Sixteen Redesigns of a Minibinder for a Clostridiaceae Ferredoxin

The target is a ferredoxin from Clostridiaceae, possibly one domain of a longer protein: MKLSIEIANMKTNKDINNVKYAITVKEGILACEVKEKRVVSIVFDNYSLTKDDIIDAIEENGYIVTNVL
The binder is a 79-residue minibinder, and its starting sequence is: SVMAEYLGYLEAIEEQGADFKSFAENGEFDKMDLYYDNFGGFFKRVVKRMKDAKLLALLKAAYDEVADAAKAALDAHNN

Computed backbone of the complex, before any changes:
């Protein structure tokens, strides 16, 4: 399953790395790519994870999800 | 800190307001409609996470102003 999201306060390379790490440590993530400074595309196993699980992980690390594309 | 969270949410609300204005000016109303739906979902997450009732009330006022303007522009286009 694919999730594409916009993140308001992901502005620096450090932010990008923090967000990617918060996502990729989760079991069931298959791919994670930042397409633009604000957009993350995630491929995941929907049997193990939900879209809400991924969004919650991002927000728990201090990042603000504004849009699900 | 709770104040840092508040300021981050407020900035995100204001940036989405600017996006809505840009969509309307450029005639991108299908995109505006998608982002308007997402704006509601975003604010539901703000309500879940903002524990300070006074700061949440300020965020709600800012959200409502942006949402009402976006909805009015969408309604004007669709009617």
């Amino acid at each position: 399953m694919k999730l594409s999201i916009e993140i308001a306060n992901m502005k620096t390379n450090k932010d990008i790395n923090n967000v990617k790490y918060a996502i990729t440590v989760k079991e069931g993530i298959l791919a994670c790519e930042v397409k633009e400074k604000r957009v993350v595309s995630i491929v995941f196993d929907n049997y193990s994870l939900t879209k809400d699980d991924i969004i919650d992980a991002i927000e728990e690390n201090g990042y603000i999800v504004t849009n699900v594309l | 800190s709770v104040m840092a969270e508040y300021l981050g949410y407020l900035e995100a609300i204001e940036e989405q307001g600017a996006d809505f204005k840009s969509f309307a000016e450029n005639g991108e109303f299908d995109k505006m409609d998608l982002y308007y739906d997402n704006f509601g979902g975003f604010f539901k997450r703000v309500v879940k996470r903002m524990k300070d009732a006074k700061l949440l009330a300020l965020l709600k006022a800012a959200y409502d102003e942006v949402a009402d303007a976006a909805k009015a522009a969408l309604d004007a286009h669709n009617n």
Every structure and binding effect described here is computed, not measured.

1. What happens when Glu11Leu/Gln16Glu/Phe42Lys goes into the starting sequence? Glu11 and Gln16 sit on the binder's first helix, where Glu11 forms a salt bridge with target Lys11 and Gln16 hydrogen-bonds to target Asn67. Phe42, on the second helix, rests against target Ile64 and Thr66. The triple replacement is predicted to fare much worse than the parent sequence, which stays in place. The model finds no reliable placement for the variant, so its new contacts cannot be read. One likely factor is that leucine has no charge to offer Lys11, though the three changes cannot be separated.

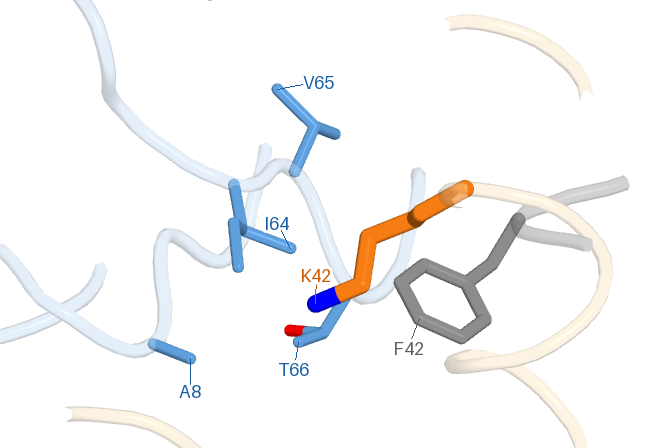
Phe42Lys in close-up, with the old side chain in gray, the new one in orange and target residues Ala8, Ile64, Val65 and Thr66 in blue. The close-ups each come from a single predicted structure, whose polar contacts are dashed; the description keeps to bonds found in a majority of the models.

2. Does Glu5Gln, a single replacement on the first helix, matter at all? Glu5 has no steady contact with the target, and the change swaps a negative charge for a neutral amide of similar size. The prediction is that it is beneficial, and Gln5 is carried into the new parent sequence. The new side chain has no steady target contact either, so the interface does not explain the gain. Losing a negative charge may have a longer-range effect, but that is only a guess.

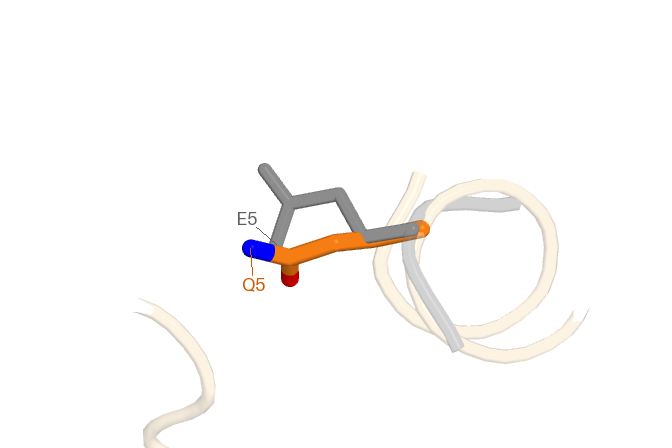
Glu5Gln in close-up, with no target residue near enough to be drawn.

3. In which direction does Gln16Glu/Asn38Phe/Arg45Lys shift predicted affinity? Gln16 still hydrogen-bonds to target Asn67. Asn38, on the second helix, lies against Asn67 and Val68 and hydrogen-bonds to the backbone of Val68. Arg45, further along that helix, packs against Ile55, Glu59 and Val65, pairs with the charge of Glu59 and hydrogen-bonds to the backbone of Val65. The predicted shift is sharply downward, and the parent sequence is kept. Again the model gives no dependable pose. Phenylalanine cannot replace asparagine's hydrogen bond, which probably contributes, but the share of each replacement is unknown.

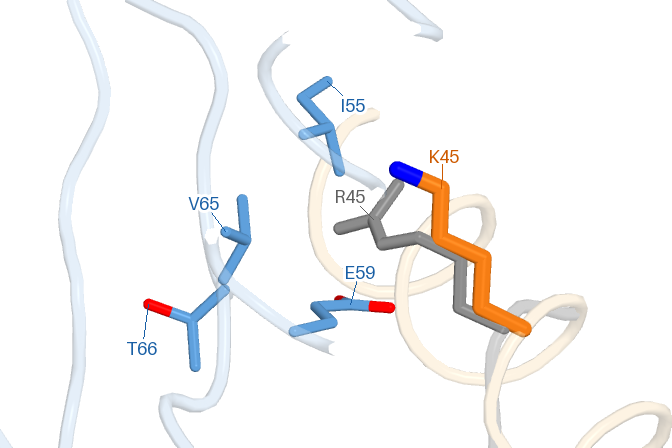
Arg45Lys laid onto the earlier design's pose, beside target residues Ile55, Glu59, Val65 and Thr66.

4. Does Phe43Trp help or hurt? Phe43 is on the second helix, next to the interface residue Phe42, but has no steady contact with the target itself. The replacement exchanges one aromatic side chain for a larger one. It is predicted to help, so Trp43 joins the parent sequence. Tryptophan makes no steady target contact either. Elsewhere, Gln16 now packs against target Thr66 and loses its hydrogen bond to Asn67. That mixed exchange does not clearly account for the improvement.

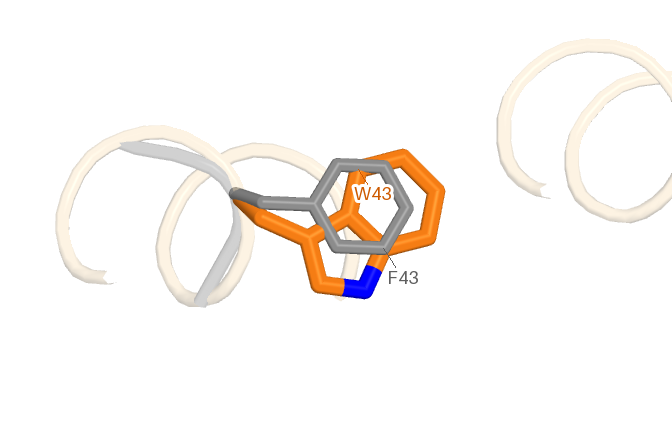
Phe43Trp in close-up, with no target residue near enough to be drawn.

5. How does a design with Tyr35His/Asn38Tyr/Phe42Leu compare with the parent sequence? All three positions are on the second helix and face the target. Tyr35 hydrogen-bonds to target Glu6 and packs against Glu6, Asn67 and Leu69. Asn38 packs against Asn67 and hydrogen-bonds to the backbone of Val68, while Phe42 covers Ile64 and Thr66. The design is predicted to fare far worse, and none of the three is kept. With no trustworthy pose, the new contacts stay unknown. The likely trouble is that three contact residues change shape and polarity at once, and nothing here shows which matters most.

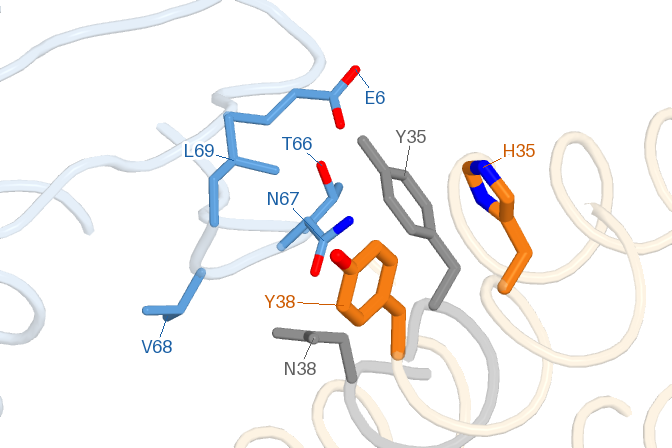
Tyr35His and Asn38Tyr in close-up, near target residues Glu6, Thr66, Asn67, Val68 and Leu69.

6. Is Tyr9Phe/Asp19Glu beneficial, detrimental or neutral? Both residues are on the first helix. Tyr9 packs against target Ile64, and Asp19 only grazes target Arg38. The pair is predicted to be detrimental, and the parent sequence stands. Phe9 still packs against Ile64, so that contact survives without the hydroxyl. Glu19 lies near target Glu6, and two negative charges close together should repel, which is a plausible reason for the loss. Gln16 regains its hydrogen bond to Asn67 but gives up its packing on Thr66, and Tyr35 no longer packs against Glu6.

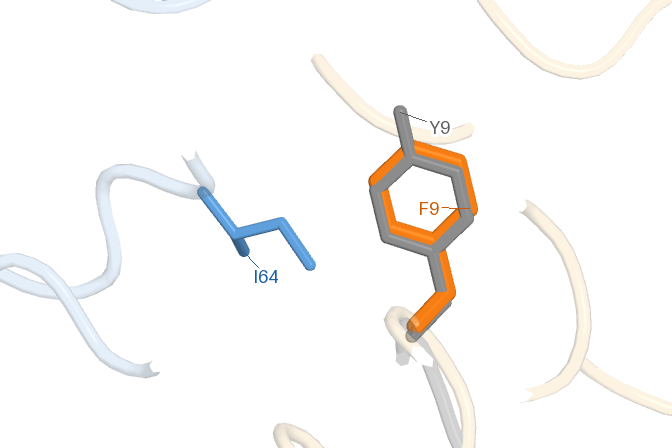
Tyr9Phe in close-up, beside target residue Ile64.

7. What does Asp33Glu/Gly41Asp do to predicted affinity? Both positions are on the second helix, and neither has a steady contact with the target. The first replacement keeps the negative charge on a longer side chain, and the second puts a charged side chain where glycine has none. Predicted affinity moves upward, and both replacements enter the parent sequence. Neither new residue gains a steady target contact, and Tyr35 loses its packing on target Glu6. The contacts therefore leave the gain unexplained, and the two changes cannot be told apart.

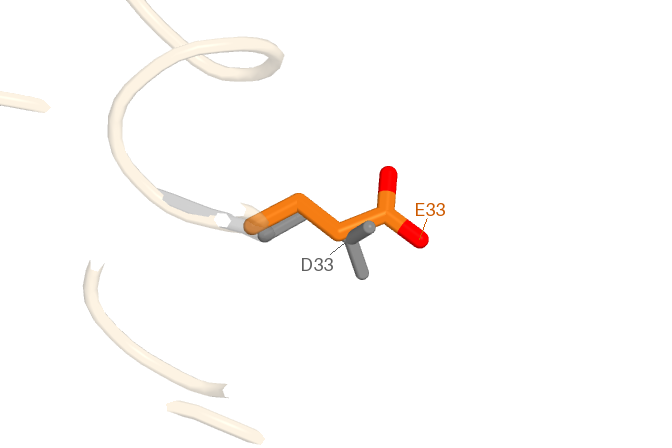
Asp33Glu in close-up, with no target residue near enough to be drawn.

8. Do Asp19Leu/Phe20Met/Asp37Asn, taken together, help or hurt? Asp19 and Phe20 are on the first helix, Asp37 on the second. In the parent sequence Asp19 sits near target Glu6, a residue of like charge, while the other two have no steady target contact. The trio is predicted to help, and it is carried forward. None of the new side chains holds a steady contact, but Tyr35 packs against Glu6 again and Asn38 now hydrogen-bonds to Asn67. Removing the negative charge near Glu6 may ease repulsion, although the other two replacements could share the credit.

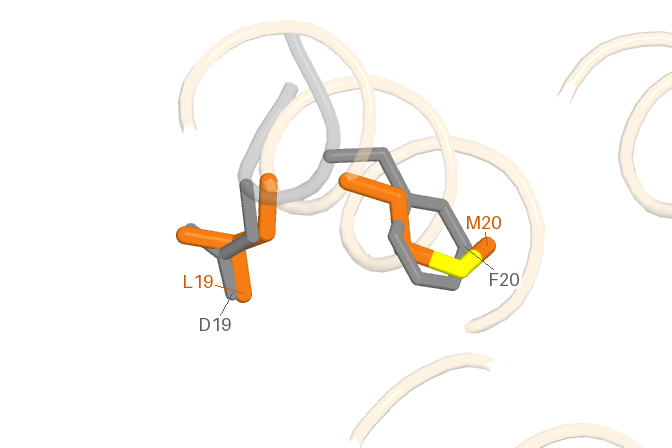
Asp19Leu and Phe20Met in close-up, with no target residue near enough to be drawn.

9. How does Arg49Glu, on its own, fare against the parent sequence? Arg49 is on the second helix, where it forms salt bridges with target Asp56 and Glu59, hydrogen-bonds to the backbone of Asp56 and packs against Glu59. The replacement is predicted to fare far worse, and Arg49 stays. Glu49 has no steady target contact. Tyr35 also loses its packing on Glu6, and Lys48 its salt bridge with Asp56. The likely reason is charge: a negative side chain now faces an acidic patch that arginine had matched. As this is a single change, the predicted loss belongs to it alone.

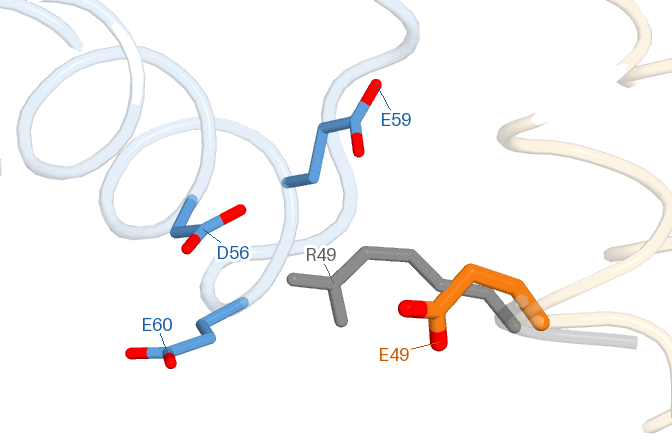
Arg49Glu in close-up, near target residues Asp56, Glu59 and Glu60.

10. Would Glu15Ala/Arg45Asn/Lys48Asn count as beneficial, detrimental or neutral? Glu15, on the first helix, forms a salt bridge with target Arg38. On the second helix, Arg45 pairs with Glu59, packs against Glu59 and Val65 and hydrogen-bonds to the backbone of Val65, while Lys48 pairs with Asp56. The prediction is strongly detrimental, and the parent sequence remains. Ala15 and Asn48 have no steady target contact, and Asn45 keeps only its packing on Glu59. Three salt bridges disappear together, which probably explains much of the loss without ranking them.

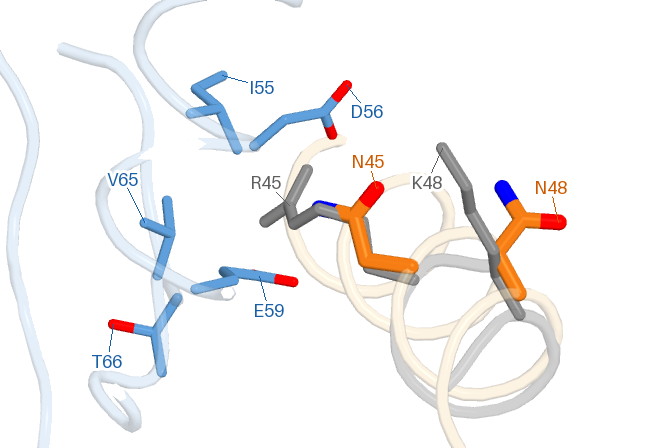
Arg45Asn and Lys48Asn in close-up, near target residues Ile55, Asp56, Glu59, Val65 and Thr66.

11. Which way does Tyr9Phe/Glu11Pro/Glu15Tyr push predicted affinity? These are three first-helix positions: Tyr9 packs against target Ile64, Glu11 pairs with Lys11, and Glu15 pairs with Arg38. The predicted push is downward, and the parent sequence is unchanged. Phe9 still packs against Ile64, but Pro11 has no steady contact and Tyr15 scarcely reaches Arg38. Leu34 gains packing on Leu69, while Asn38 loses its hydrogen bond to Asn67. The loss of two salt bridges is the likeliest cause, though proline can also disturb a helix.

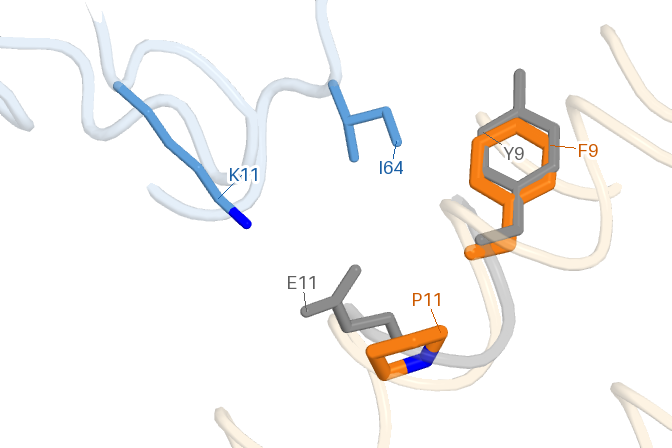
Tyr9Phe and Glu11Pro in close-up, beside target residues Lys11 and Ile64.

12. Does Gly8Val/Asn38Gln help or hurt? Gly8, on the first helix, just brushes target Ile64. Asn38 hydrogen-bonds to Asn67 and to the backbone of Val68, and packs against both residues. The pair is predicted to hurt badly, and it is not adopted. Val8 does gain packing on target Asn9 and Ile64, and Gln38 keeps everything except the hydrogen bond to Asn67. Yet Tyr35 loses its packing on Glu6 and Leu69, and Arg45 its packing on Val65. The added bulk may shift the binder slightly, though either replacement could be responsible.

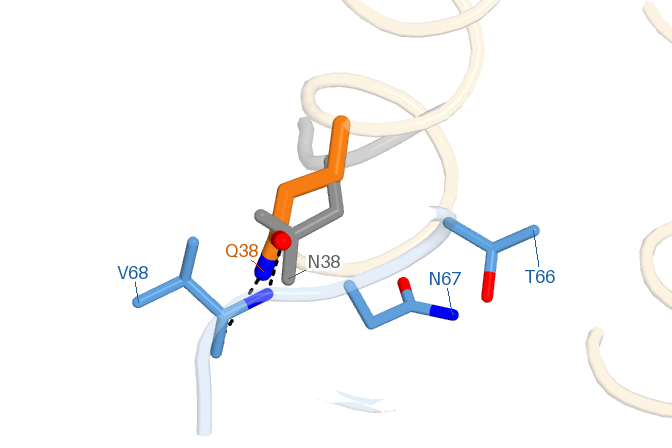
Asn38Gln in close-up, near target residues Thr66, Asn67 and Val68.

13. How does Gly8Asp/Asn38Met/Arg45Glu compare with the parent sequence? Gly8 is at the edge of the contact with Ile64, Asn38 holds Asn67 and Val68 through hydrogen bonds and packing, and Arg45 pairs with Glu59 while also engaging Val65. This design is predicted to fare far worse, and the parent sequence is retained. The model settles on no reliable pose. Reversing the charge at position 45 would set glutamate against target Glu59, a probable source of repulsion, but the other two changes may add to the damage.

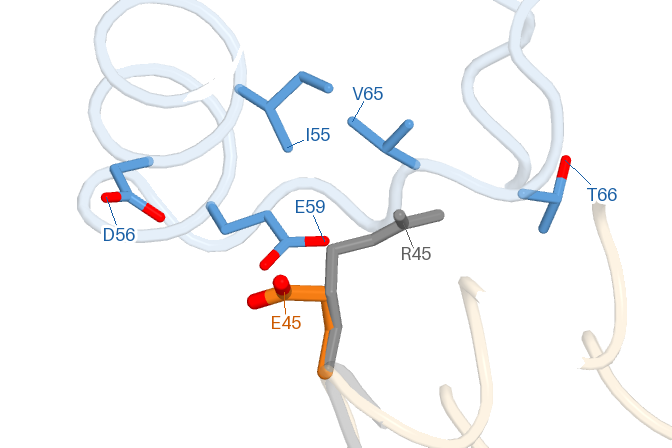
Arg45Glu laid onto the earlier design's pose, near target residues Ile55, Asp56, Glu59, Val65 and Thr66.

14. Is Tyr35His/Arg49Gln beneficial, detrimental or neutral? Both are on the second helix. Tyr35 hydrogen-bonds to target Glu6 and packs against Glu6, Asn67 and Leu69, and Arg49 holds Asp56 and Glu59 through salt bridges, a backbone hydrogen bond and packing. The pair is predicted to be severely detrimental, so both old residues stay. His35 only just meets Asn67, and Gln49 only just meets Glu59. Glutamine is polar but uncharged, so it cannot replace arginine's salt bridges. That probably matters, as may the lost tyrosine contacts.

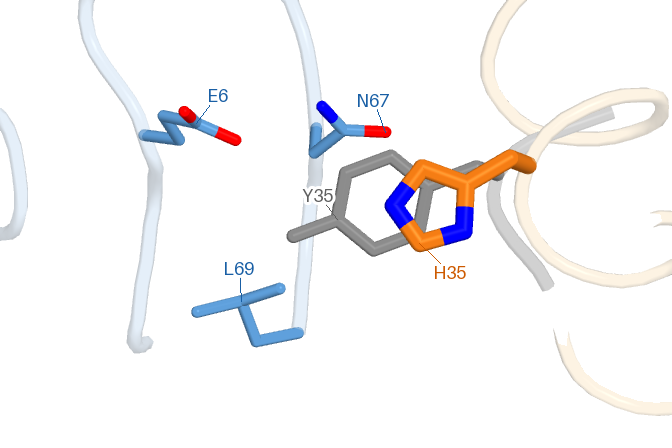
Tyr35His in close-up, near target residues Glu6, Asn67 and Leu69.

15. Where does Gly8Ala/Tyr35Lys/Arg45Glu move predicted affinity? Gly8 lightly touches Ile64, Tyr35 reaches Glu6, Asn67 and Leu69, and Arg45 pairs with Glu59 and engages Val65. The predicted move is steeply downward, and the parent sequence holds. No confident placement emerges, so the new contacts are unknown. Lys35 could in principle attract Glu6, but Glu45 would again put like charge near Glu59, which is the more probable harm. The combination hides the effect of each change.

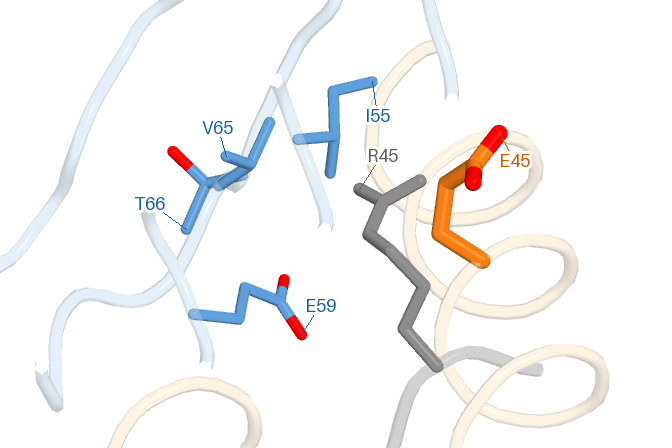
Arg45Glu in close-up, near target residues Ile55, Glu59, Val65 and Thr66.

16. Does Gln16Phe/Phe42Met/Arg45Gln help or hurt? Gln16 packs against target Thr66 and hydrogen-bonds to Asn67, Phe42 covers Ile64 and Thr66, and Arg45 pairs with Glu59, packs against Val65 and hydrogen-bonds to its backbone. The design is predicted to hurt binding greatly, and the parent sequence stays. Its pose is too uncertain to show what replaces those contacts. The uncharged Gln45 cannot form the salt bridge with Glu59, a likely part of the loss, but positions 16 and 42 may matter as much.

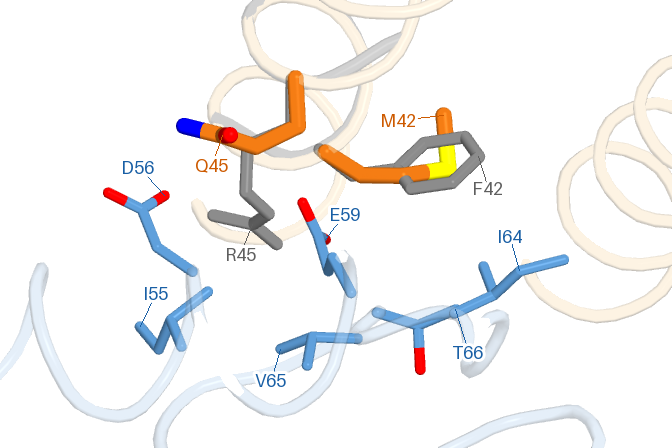
Phe42Met and Arg45Gln laid onto the earlier design's pose, near target residues Ile55, Asp56, Glu59, Ile64, Val65 and Thr66.

The overall best is the design that first appears in the eighth trial. It differs from the start by Glu5Gln, Asp19Leu, Phe20Met, Asp33Glu, Asp37Asn, Gly41Asp and Phe43Trp, and is predicted to bind far better than the starting design: SVMAQYLGYLEAIEEQGALMKSFAENGEFDKMELYYNNFGDFWKRVVKRMKDAKLLALLKAAYDEVADAAKAALDAHNN

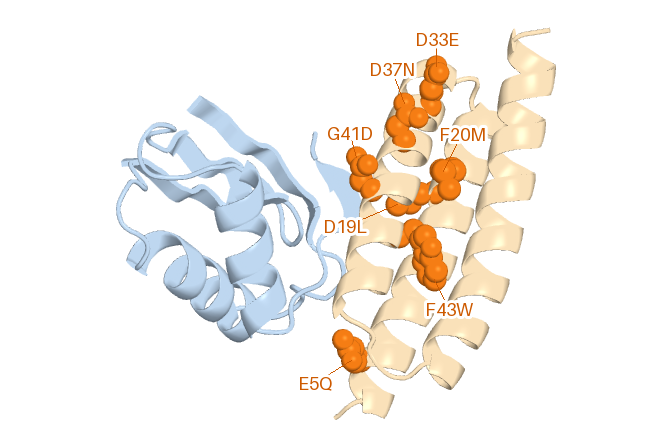
The whole final complex, with the target in pale blue, the binder in pale orange and the side chains that differ from the start as orange spheres.

What does this target want from a binder? The predictions favor a second helix that brings positive charge to the acidic patch of Asp56 and Glu59. Arginine at position 49 has the clearest support, since glutamate alone is predicted to do great harm. Arginine also looks best at 45, where lysine, asparagine, glutamate and glutamine all appear in failing combinations. The lysine case hints that charge alone may not be enough. Lys48 pairs with Asp56, but its replacement was tested only alongside others.

Further up that helix, the predictions favor keeping Tyr35 by Glu6, Asn67 and Leu69, Asn38 by Asn67 and Val68, and an aromatic Phe42 over Ile64 and Thr66. Every substitute tried at these positions accompanies a large predicted loss, always in company with other changes.

On the first helix, acidic residues at 11 and 15 suit target Lys11 and Arg38, and a polar glutamine at 16 suits Thr66 and Asn67. Tyr9 packs on Ile64; phenylalanine keeps that contact, but both designs carrying it are predicted to be worse. Gly8 is best left small, with the same caution about combinations. Negative charge near Glu6, as at position 19, is best avoided.

Finally, all the predicted gains come from positions without steady target contacts. The predictions favor leaving the contact residues alone and exploring around them, even where the contacts cannot say why that works.